Designing a nanobody against a Frondihabitans YlxR domain-containing protein

The target was a YlxR domain-containing protein from unclassified Frondihabitans, with the sequence: MASLAPRAQGSSMKSVRTCIGTRTRAPRSSLLRVVARDGRVIADASATEPGRGAWLMPTMQAYETAVRRKAFRRALRLDAEPDTGDLLLYLQRHEQSVNNPNESSLP

The starting nanobody, numbered sequentially rather than by an antibody scheme, was: QVQLQESGGGLVQPGGSLRLSCAASGFTFSSYPMRWYRQAPGEEREFVAFINADGSSTNYADSVKGRFTISRDNGKNTLYLQMNSLKPEDTAVYFCVALLSKTKASWGQGTQVTVSS

Predicted starting complex, target first:
């Protein structure tokens, strides 16, 4: 009679967080922590920066969705919409490996 | 077409100073925040400094605070980075960067700064 099984023992826990862009739940290890610094949203890849953070799937889709929903301001408890440019640059480096530096401005 | 051209790099002794310039064209420079990033050999590009569109707000990486000053002249479409008290760890290619959309960055070609004892 398997329905009488005792409760699981120990603290075998998966750390799960909700992506502020897509609102999907995922293991903490698959998400990028972000924090606010001086009105800018910063990637916190090691998840060690002090202060309030939020969790984002490290994809451009999740980022764009979070920008459209103004989720960074709400989740990070900011008085004004933050600049997300540094996070964009971080994600482009990690999601799209651009092997052509000439994508930038002409000489 | 958007163009960003850095200049002013070079070889300098520790403790020295350099001033980098970034000439911008092909977009309304005064409407956009601007950034300096740098890349040392074998390293990822890292943030150095930020300035908002009208120049009233700036931010710096901790490693350069008190030594580097970002500024802009919107009348000349030029971004600057004054670098004082230079250290060997400041050796890198320095890039100016403009974010013209949510998904597109424009980077300059970079200027080499070498701090060698």
């Amino acid at each position: 009679m398997a329905s009488l099984a005792p409760r699981a023992q120990g603290s075998s826990m998966k750390s799960v967080r909700t992506c502020i862009g897509t609102r999907t739940r995922a293991p903490r290890s698959s998400l990028l922590r972000v924090v606010a610094r001086d009105g800018r949203v910063i990637a916190d890849a090691s998840a060690t920066e002090p202060g309030r953070g939020a969790w984002l799937m490290p994809t451009m889709q999740a980022y764009e969705t979070a920008v459209r929903r103004k989720a960074f301001r709400r989740a990070l408890r900011l008085d004004a919409e933050p600049d997300t440019g540094d996070l964009l640059l971080y994600l482009q480096r990690h999601e799209q490996s651009v092997n052509n530096p000439n994508e930038s401005s002409l000489p | 077409q958007v163009q960003l051209q850095e200049s002013g790099g070079g070889l300098v002794q520790p403790g020295g100073s350099l001033r980098l310039s970034c000439a911008a064209s092909g977009f309304t420079f005064s409407s956009y925040p601007m950034r300096w990033y740098r890349q040392a050999p074998g390293e990822e590009r890292e943030f150095v400094a930020f300035i908002n569109a009208d120049g009233s707000s700036t931010n710096y990486a901790d490693s350069v605070k008190g030594r580097f000053t970002i500024s802009r002249d919107n009348g000349k479409n030029t971004l600057y980075l004054q670098m004082n008290s230079l250290k060997p760890e400041d050796t890198a290619v320095y890039f100016c960067v403009a974010l013209l959309s949510k998904t597109k960055a424009s980077w300059g070609q970079g200027t080499q700064v070498t701090v060698s004892s």

Every structure and binding outcome described here was predicted by computation, and none was measured.

The first candidate combined F50->E in CDR2 with K102->Y in CDR3, a pair predicted to be strongly unfavorable for binding. Binder F50 had rested against target R40, and binder K102 against target V67. The mutant could not be placed reliably, and neither mutation could be blamed separately. The starting sequence remained the working design.

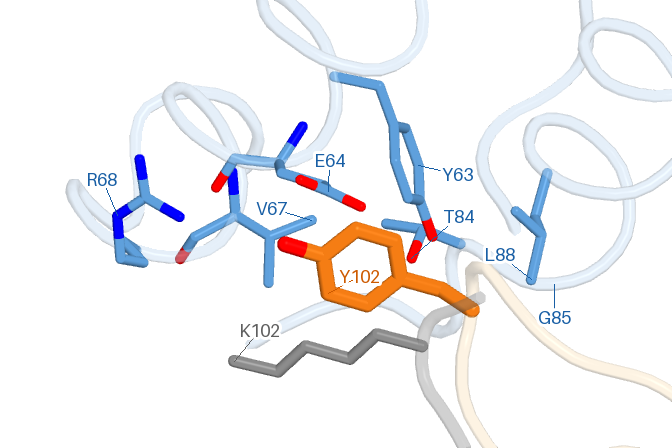
K102->Y laid onto the earlier pose, with the old side chain gray, the new one orange and target residues, including Y63, E64 and V67, blue. In every panel, a dashed line is a polar contact in that particular model; the description keeps to bonds found in a majority of the models.

Predicted affinity after V97->W in CDR3 was greatly reduced. The valine had touched target L89, whereas the tryptophan variant gave no dependable complex. Its large ring probably did not fit the available space.

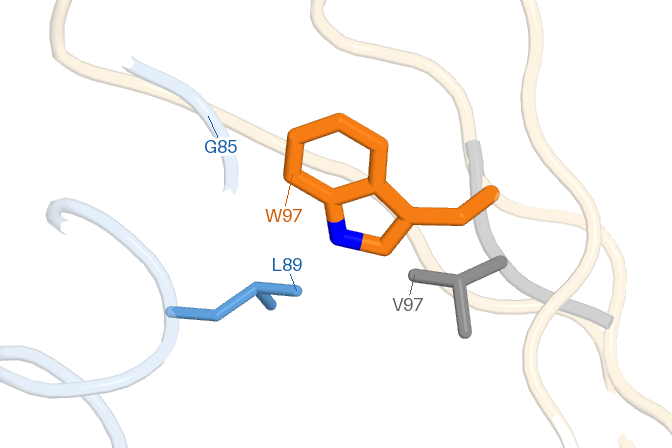
V97->W beside target G85 and L89.

Once L99->Y was in CDR3, expected affinity was much lower. The leucine had lain against target G85 and L89, and with tyrosine the binding arrangement became uncertain. A longer, rigid side chain may have crowded this helix.

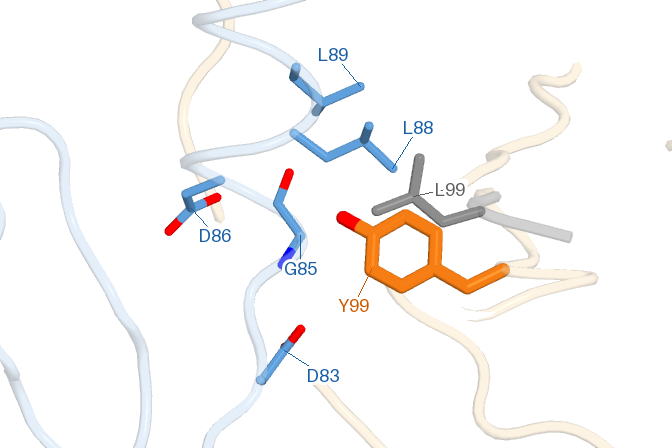
L99->Y near target G85, D86 and L89.

Introducing F50->Y and N59->D into CDR2 increased predicted affinity. Binder Y50 kept a ring against target R40. Binder N59 had touched target D38 and hydrogen-bonded to R40, while the aspartate formed a salt bridge with that arginine. The pose shifted, adding a backbone hydrogen bond between binder K102 and target Y63. Charge pairing plausibly helped, although the mutations were not separated. Both entered the working design.

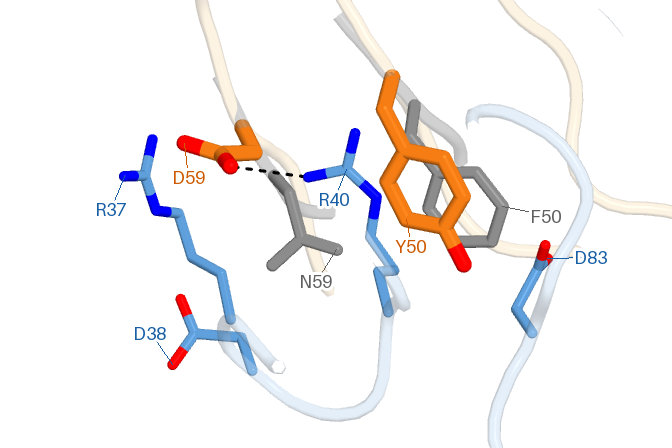
N59->D and F50->Y with target D38, R40 and D83.

R35->F in CDR1 was computed to be highly unfavorable. Despite lying near the positive target R40, the binder's arginine had formed salt bridges with target D83 and D86 and pressed against G85 and D86. Phenylalanine cannot pair with acids in this way, which may explain why no convincing complex emerged.

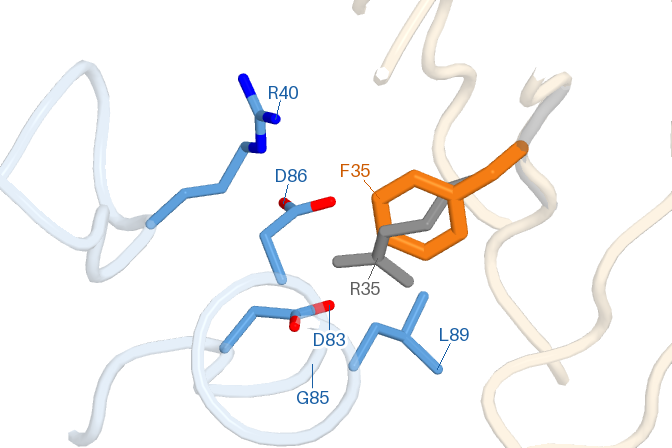
R35->F laid onto the earlier pose, near target R40, D83 and D86.

Modelled affinity after D59->N and A105->V was reduced. In a shifted pose, the CDR3 valine met target L89 and Q92, which alanine had only grazed. Binder N59 still touched target R40 but lacked the salt bridge. Either the lost charge or the added bulk could have been responsible.

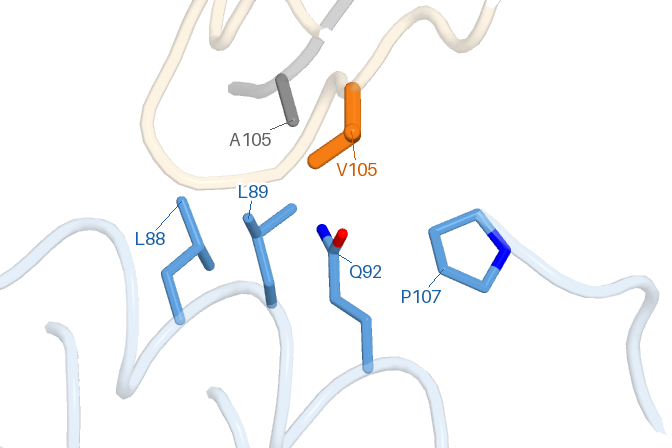
A105->V beside target L88, L89 and Q92.

With R35->Y and Y50->E in the sequence, expected affinity was lower. The pose moved, and binder Y35 lay against target L89 instead of bridging D83 and D86. Binder E50 paired with target R40 but sat near the negative D86, while binder D59 lost its own bridge to R40. The new charge pair apparently could not repay these losses.

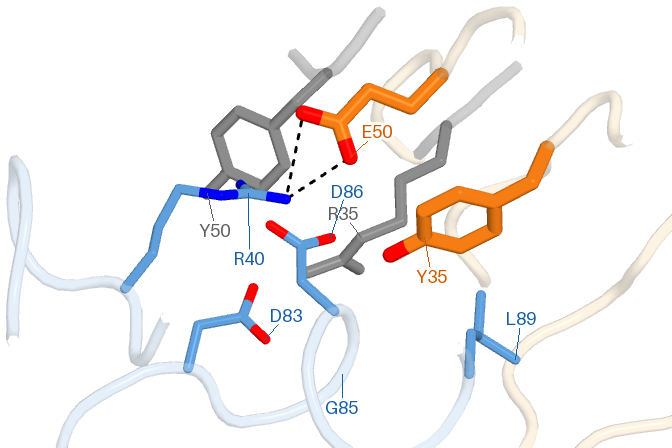
R35->Y and Y50->E with target R40, D83, D86 and L89.

Introducing P33->N in CDR1 and V97->I in CDR3 raised predicted affinity. Proline had scarcely reached target D83, whereas asparagine, whose amide can donate to a carboxylate, hydrogen-bonded to it. Isoleucine kept the contact with target L89 while adding far less bulk than tryptophan. The pose shifted, and binder L99 lost touch with target L89. Either mutation may have supplied the gain, and both were carried forward.

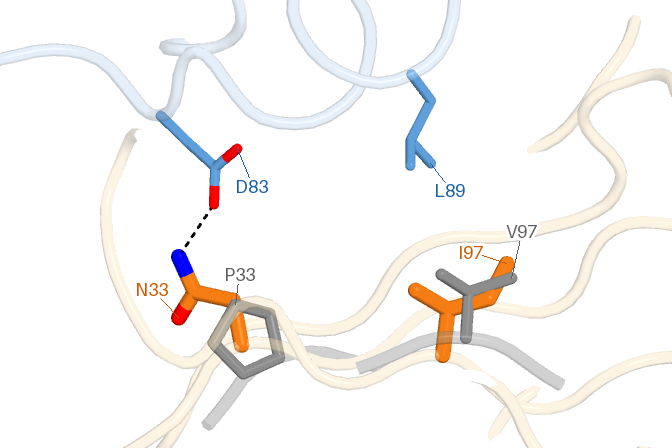
V97->I and P33->N with target L89 and D83.

R35->P was predicted to be very unfavorable for binding, and no reliable pose was found. Proline removed the charge that had engaged target D83 and D86, and it may also have distorted the binder's backbone.

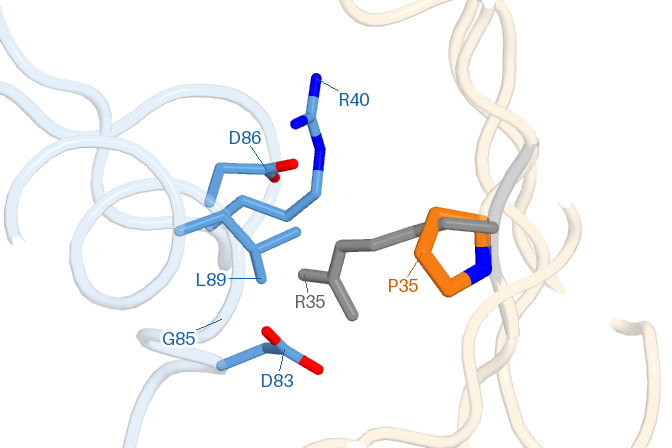
R35->P laid onto the earlier pose, near target D83, G85 and D86.

Computed affinity after R35->F and L99->A fell sharply. Binder R35 had bridged the target aspartates, and binder L99 had touched target G85. The new contacts could not be established, but R35->F had already caused a similar loss alone and was the likelier cause.

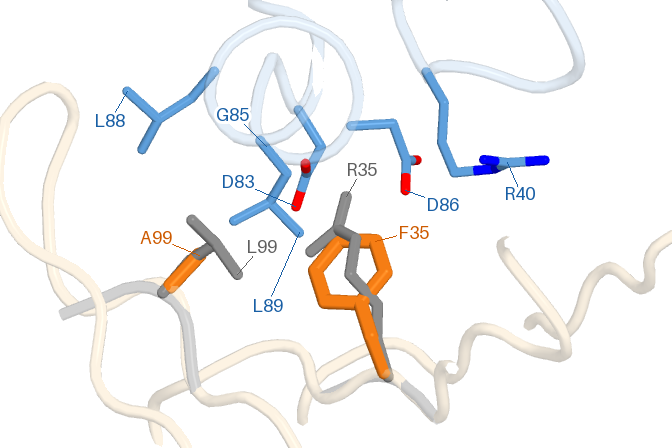
R35->F and L99->A laid onto the earlier pose, near target D83, G85, D86 and L89.

Once Y50->F and D59->T were in place, expected affinity was lower. Binder F50 kept the ring contact with target R40 and also reached D83. Threonine touched target D38 and offered R40 a hydrogen bond in place of the salt bridge. Contacts from binder framework residues E44 and R45 to target R93 were also lost. Weaker charge pairing was one possible explanation.

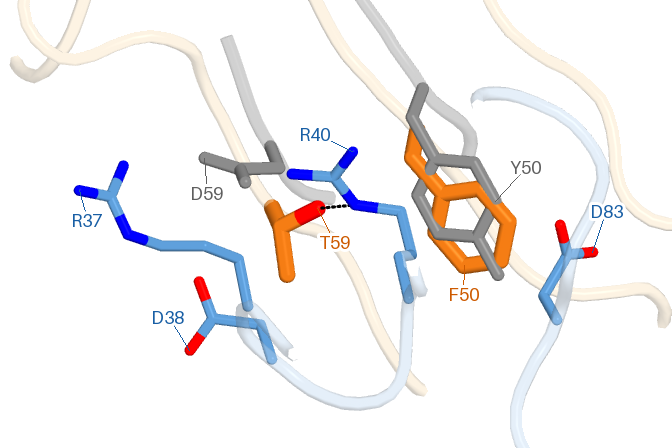
D59->T and Y50->F with target D38, R40 and D83.

Introducing R35->K greatly decreased predicted affinity. Lysine preserved the salt bridges to target D83 and D86 but no longer touched G85. The pose shifted, breaking the hydrogen bond from binder N33 to target D83 and bringing binder R45 near the like-charged target R93. Positive charge alone therefore seemed insufficient, and arginine's broad, flat guanidinium group probably helped set the geometry.

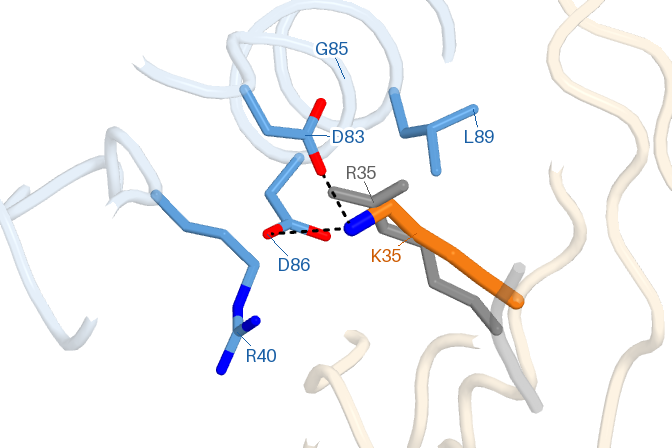
R35->K beside target D83, G85 and D86.

Y50->F together with L99->S was modelled as favorable for binding. The phenylalanine again touched target D83 as well as R40, while serine gave up leucine's contact with target G85 and found no lasting partner. The added ring contact or the reduced bulk at binder position 99 might have helped. This candidate became the working design.

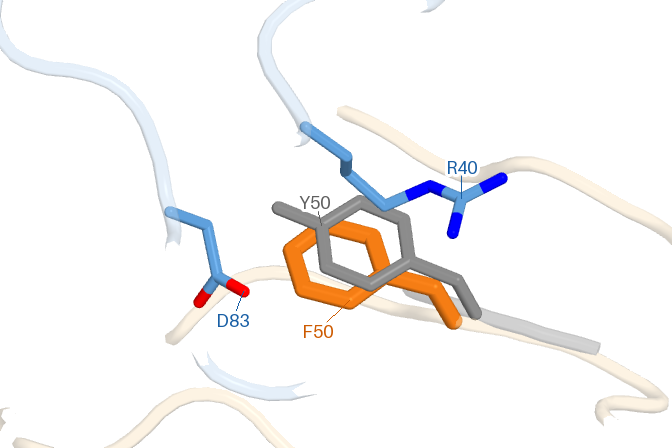
Y50->F beside target R40 and D83.

Predicted affinity after Y32->S in CDR1 was improved. Neither side chain touched the target consistently, and binder K102 lost a hydrogen bond to the backbone of target P82, so the contacts did not explain the gain. The mutation was kept.

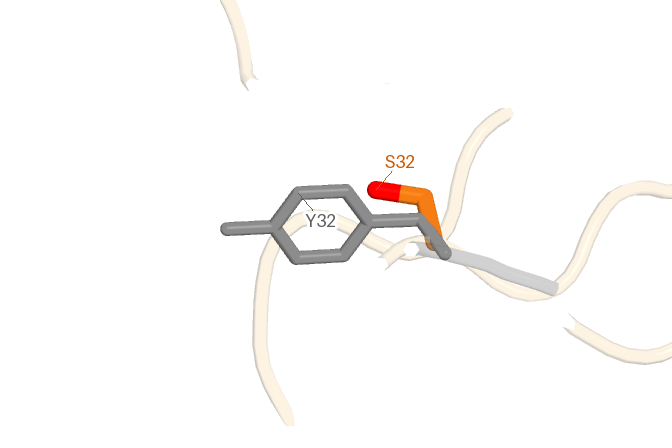
Y32->S, with no target residue close enough to be drawn.

With F50->G and D59->S in the sequence, expected affinity was lower. Glycine removed the ring that had covered target R40 and D83, and serine made a hydrogen bond to R40 where aspartate had made a salt bridge. Both changes plausibly loosened the hold on this arginine.

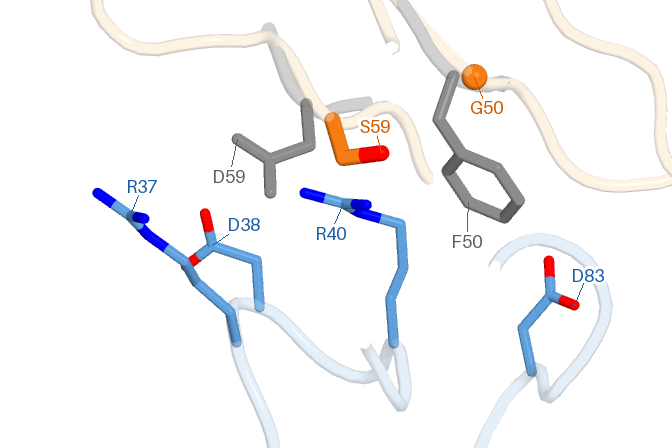
D59->S and F50->G with target D38, R40 and D83.

Introducing R35->L and D59->E decreased computed affinity severely and left no trustworthy pose. Glutamate retained the charge that had paired with target R40, but leucine could not bridge target D83 and D86. Given the other substitutions of binder R35, its loss was the probable cause.

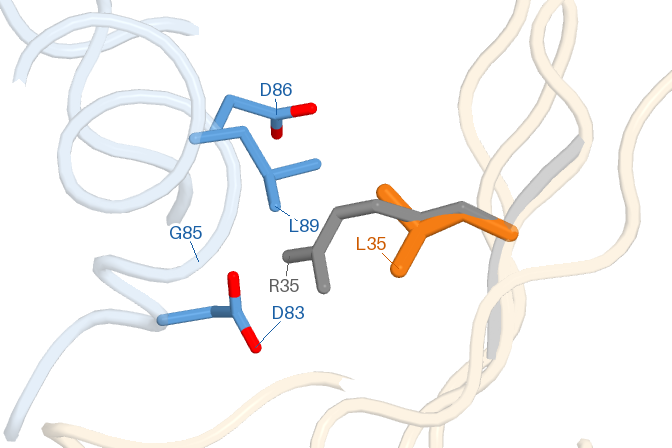
R35->L laid onto the earlier pose, near target D83, G85, D86 and L89.

D59->N with T103->I was predicted to be roughly neutral. Asparagine replaced the salt bridge with hydrogen bonds to target R40 and the backbone of D38, and it removed a negative charge from beside D38. In CDR3, isoleucine settled against target E64, which threonine had only brushed. Gains and losses may have cancelled, and the working design was unchanged.

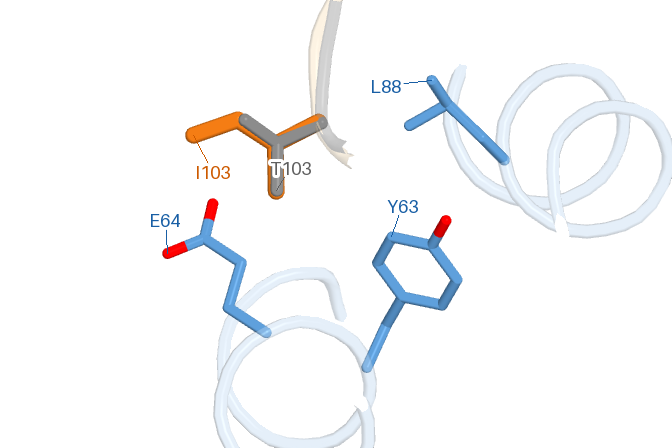
T103->I near target Y63, E64 and L88.

Expected affinity after N33->E and S99->L was greatly reduced. Glutamate placed a negative charge beside target D83, where asparagine had made a hydrogen bond, and binder F50 lost its contacts with target R40 and D83. The leucine, like the serine before it, made only glancing contact. Repulsion at D83 was the likely cause, although it was not tested alone.

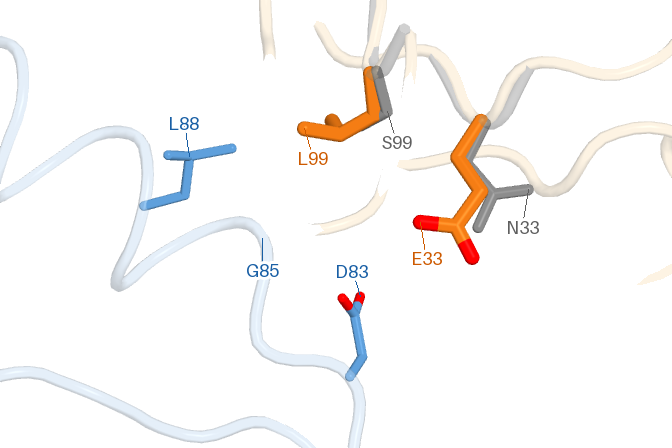
N33->E and S99->L, with the old binder laid onto the new pose, near target D83, G85 and L88.

The best design carried Y32->S, P33->N, N59->D, V97->I and L99->S, with position 50 back at its original phenylalanine. It was predicted to bind far better than the starting nanobody, through a confidently modelled interface.

Its sequence was: QVQLQESGGGLVQPGGSLRLSCAASGFTFSSSNMRWYRQAPGEEREFVAFINADGSSTDYADSVKGRFTISRDNGKNTLYLQMNSLKPEDTAVYFCIASLSKTKASWGQGTQVTVSS

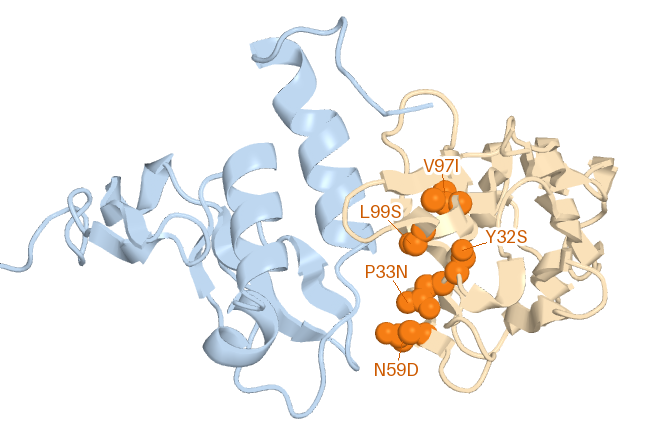
The whole final complex, with the target pale blue, the binder pale orange and the side chains that differ from the start as orange spheres.

Above all, the predictions favored arginine at binder position 35, facing target D83 and D86. Every candidate that replaced it fared worse, even with lysine. Around the same acidic patch, the preferred design had neutral hydrogen-bond donors, binder N33 for target D83 and binder Y37 for target D86. At target R40, the predictions favored an aromatic ring at binder position 50, alongside framework F47, and aspartate at position 59, although asparagine did about as well when accompanied by I103.

Target L89 was best served by a modest branched side chain at binder position 97, together with binder Y37 and W107. Binder E44 paired with target R93, and binder K102 met target Y63 and V67. Serine was favored at binder position 32, for unclear reasons, and at position 99 as part of a pair of mutations. The predictions argued against large aromatic residues at binder positions 97 and 99 and, on the weaker evidence of paired mutations, against glutamate at position 33 or removal of the ring at position 50.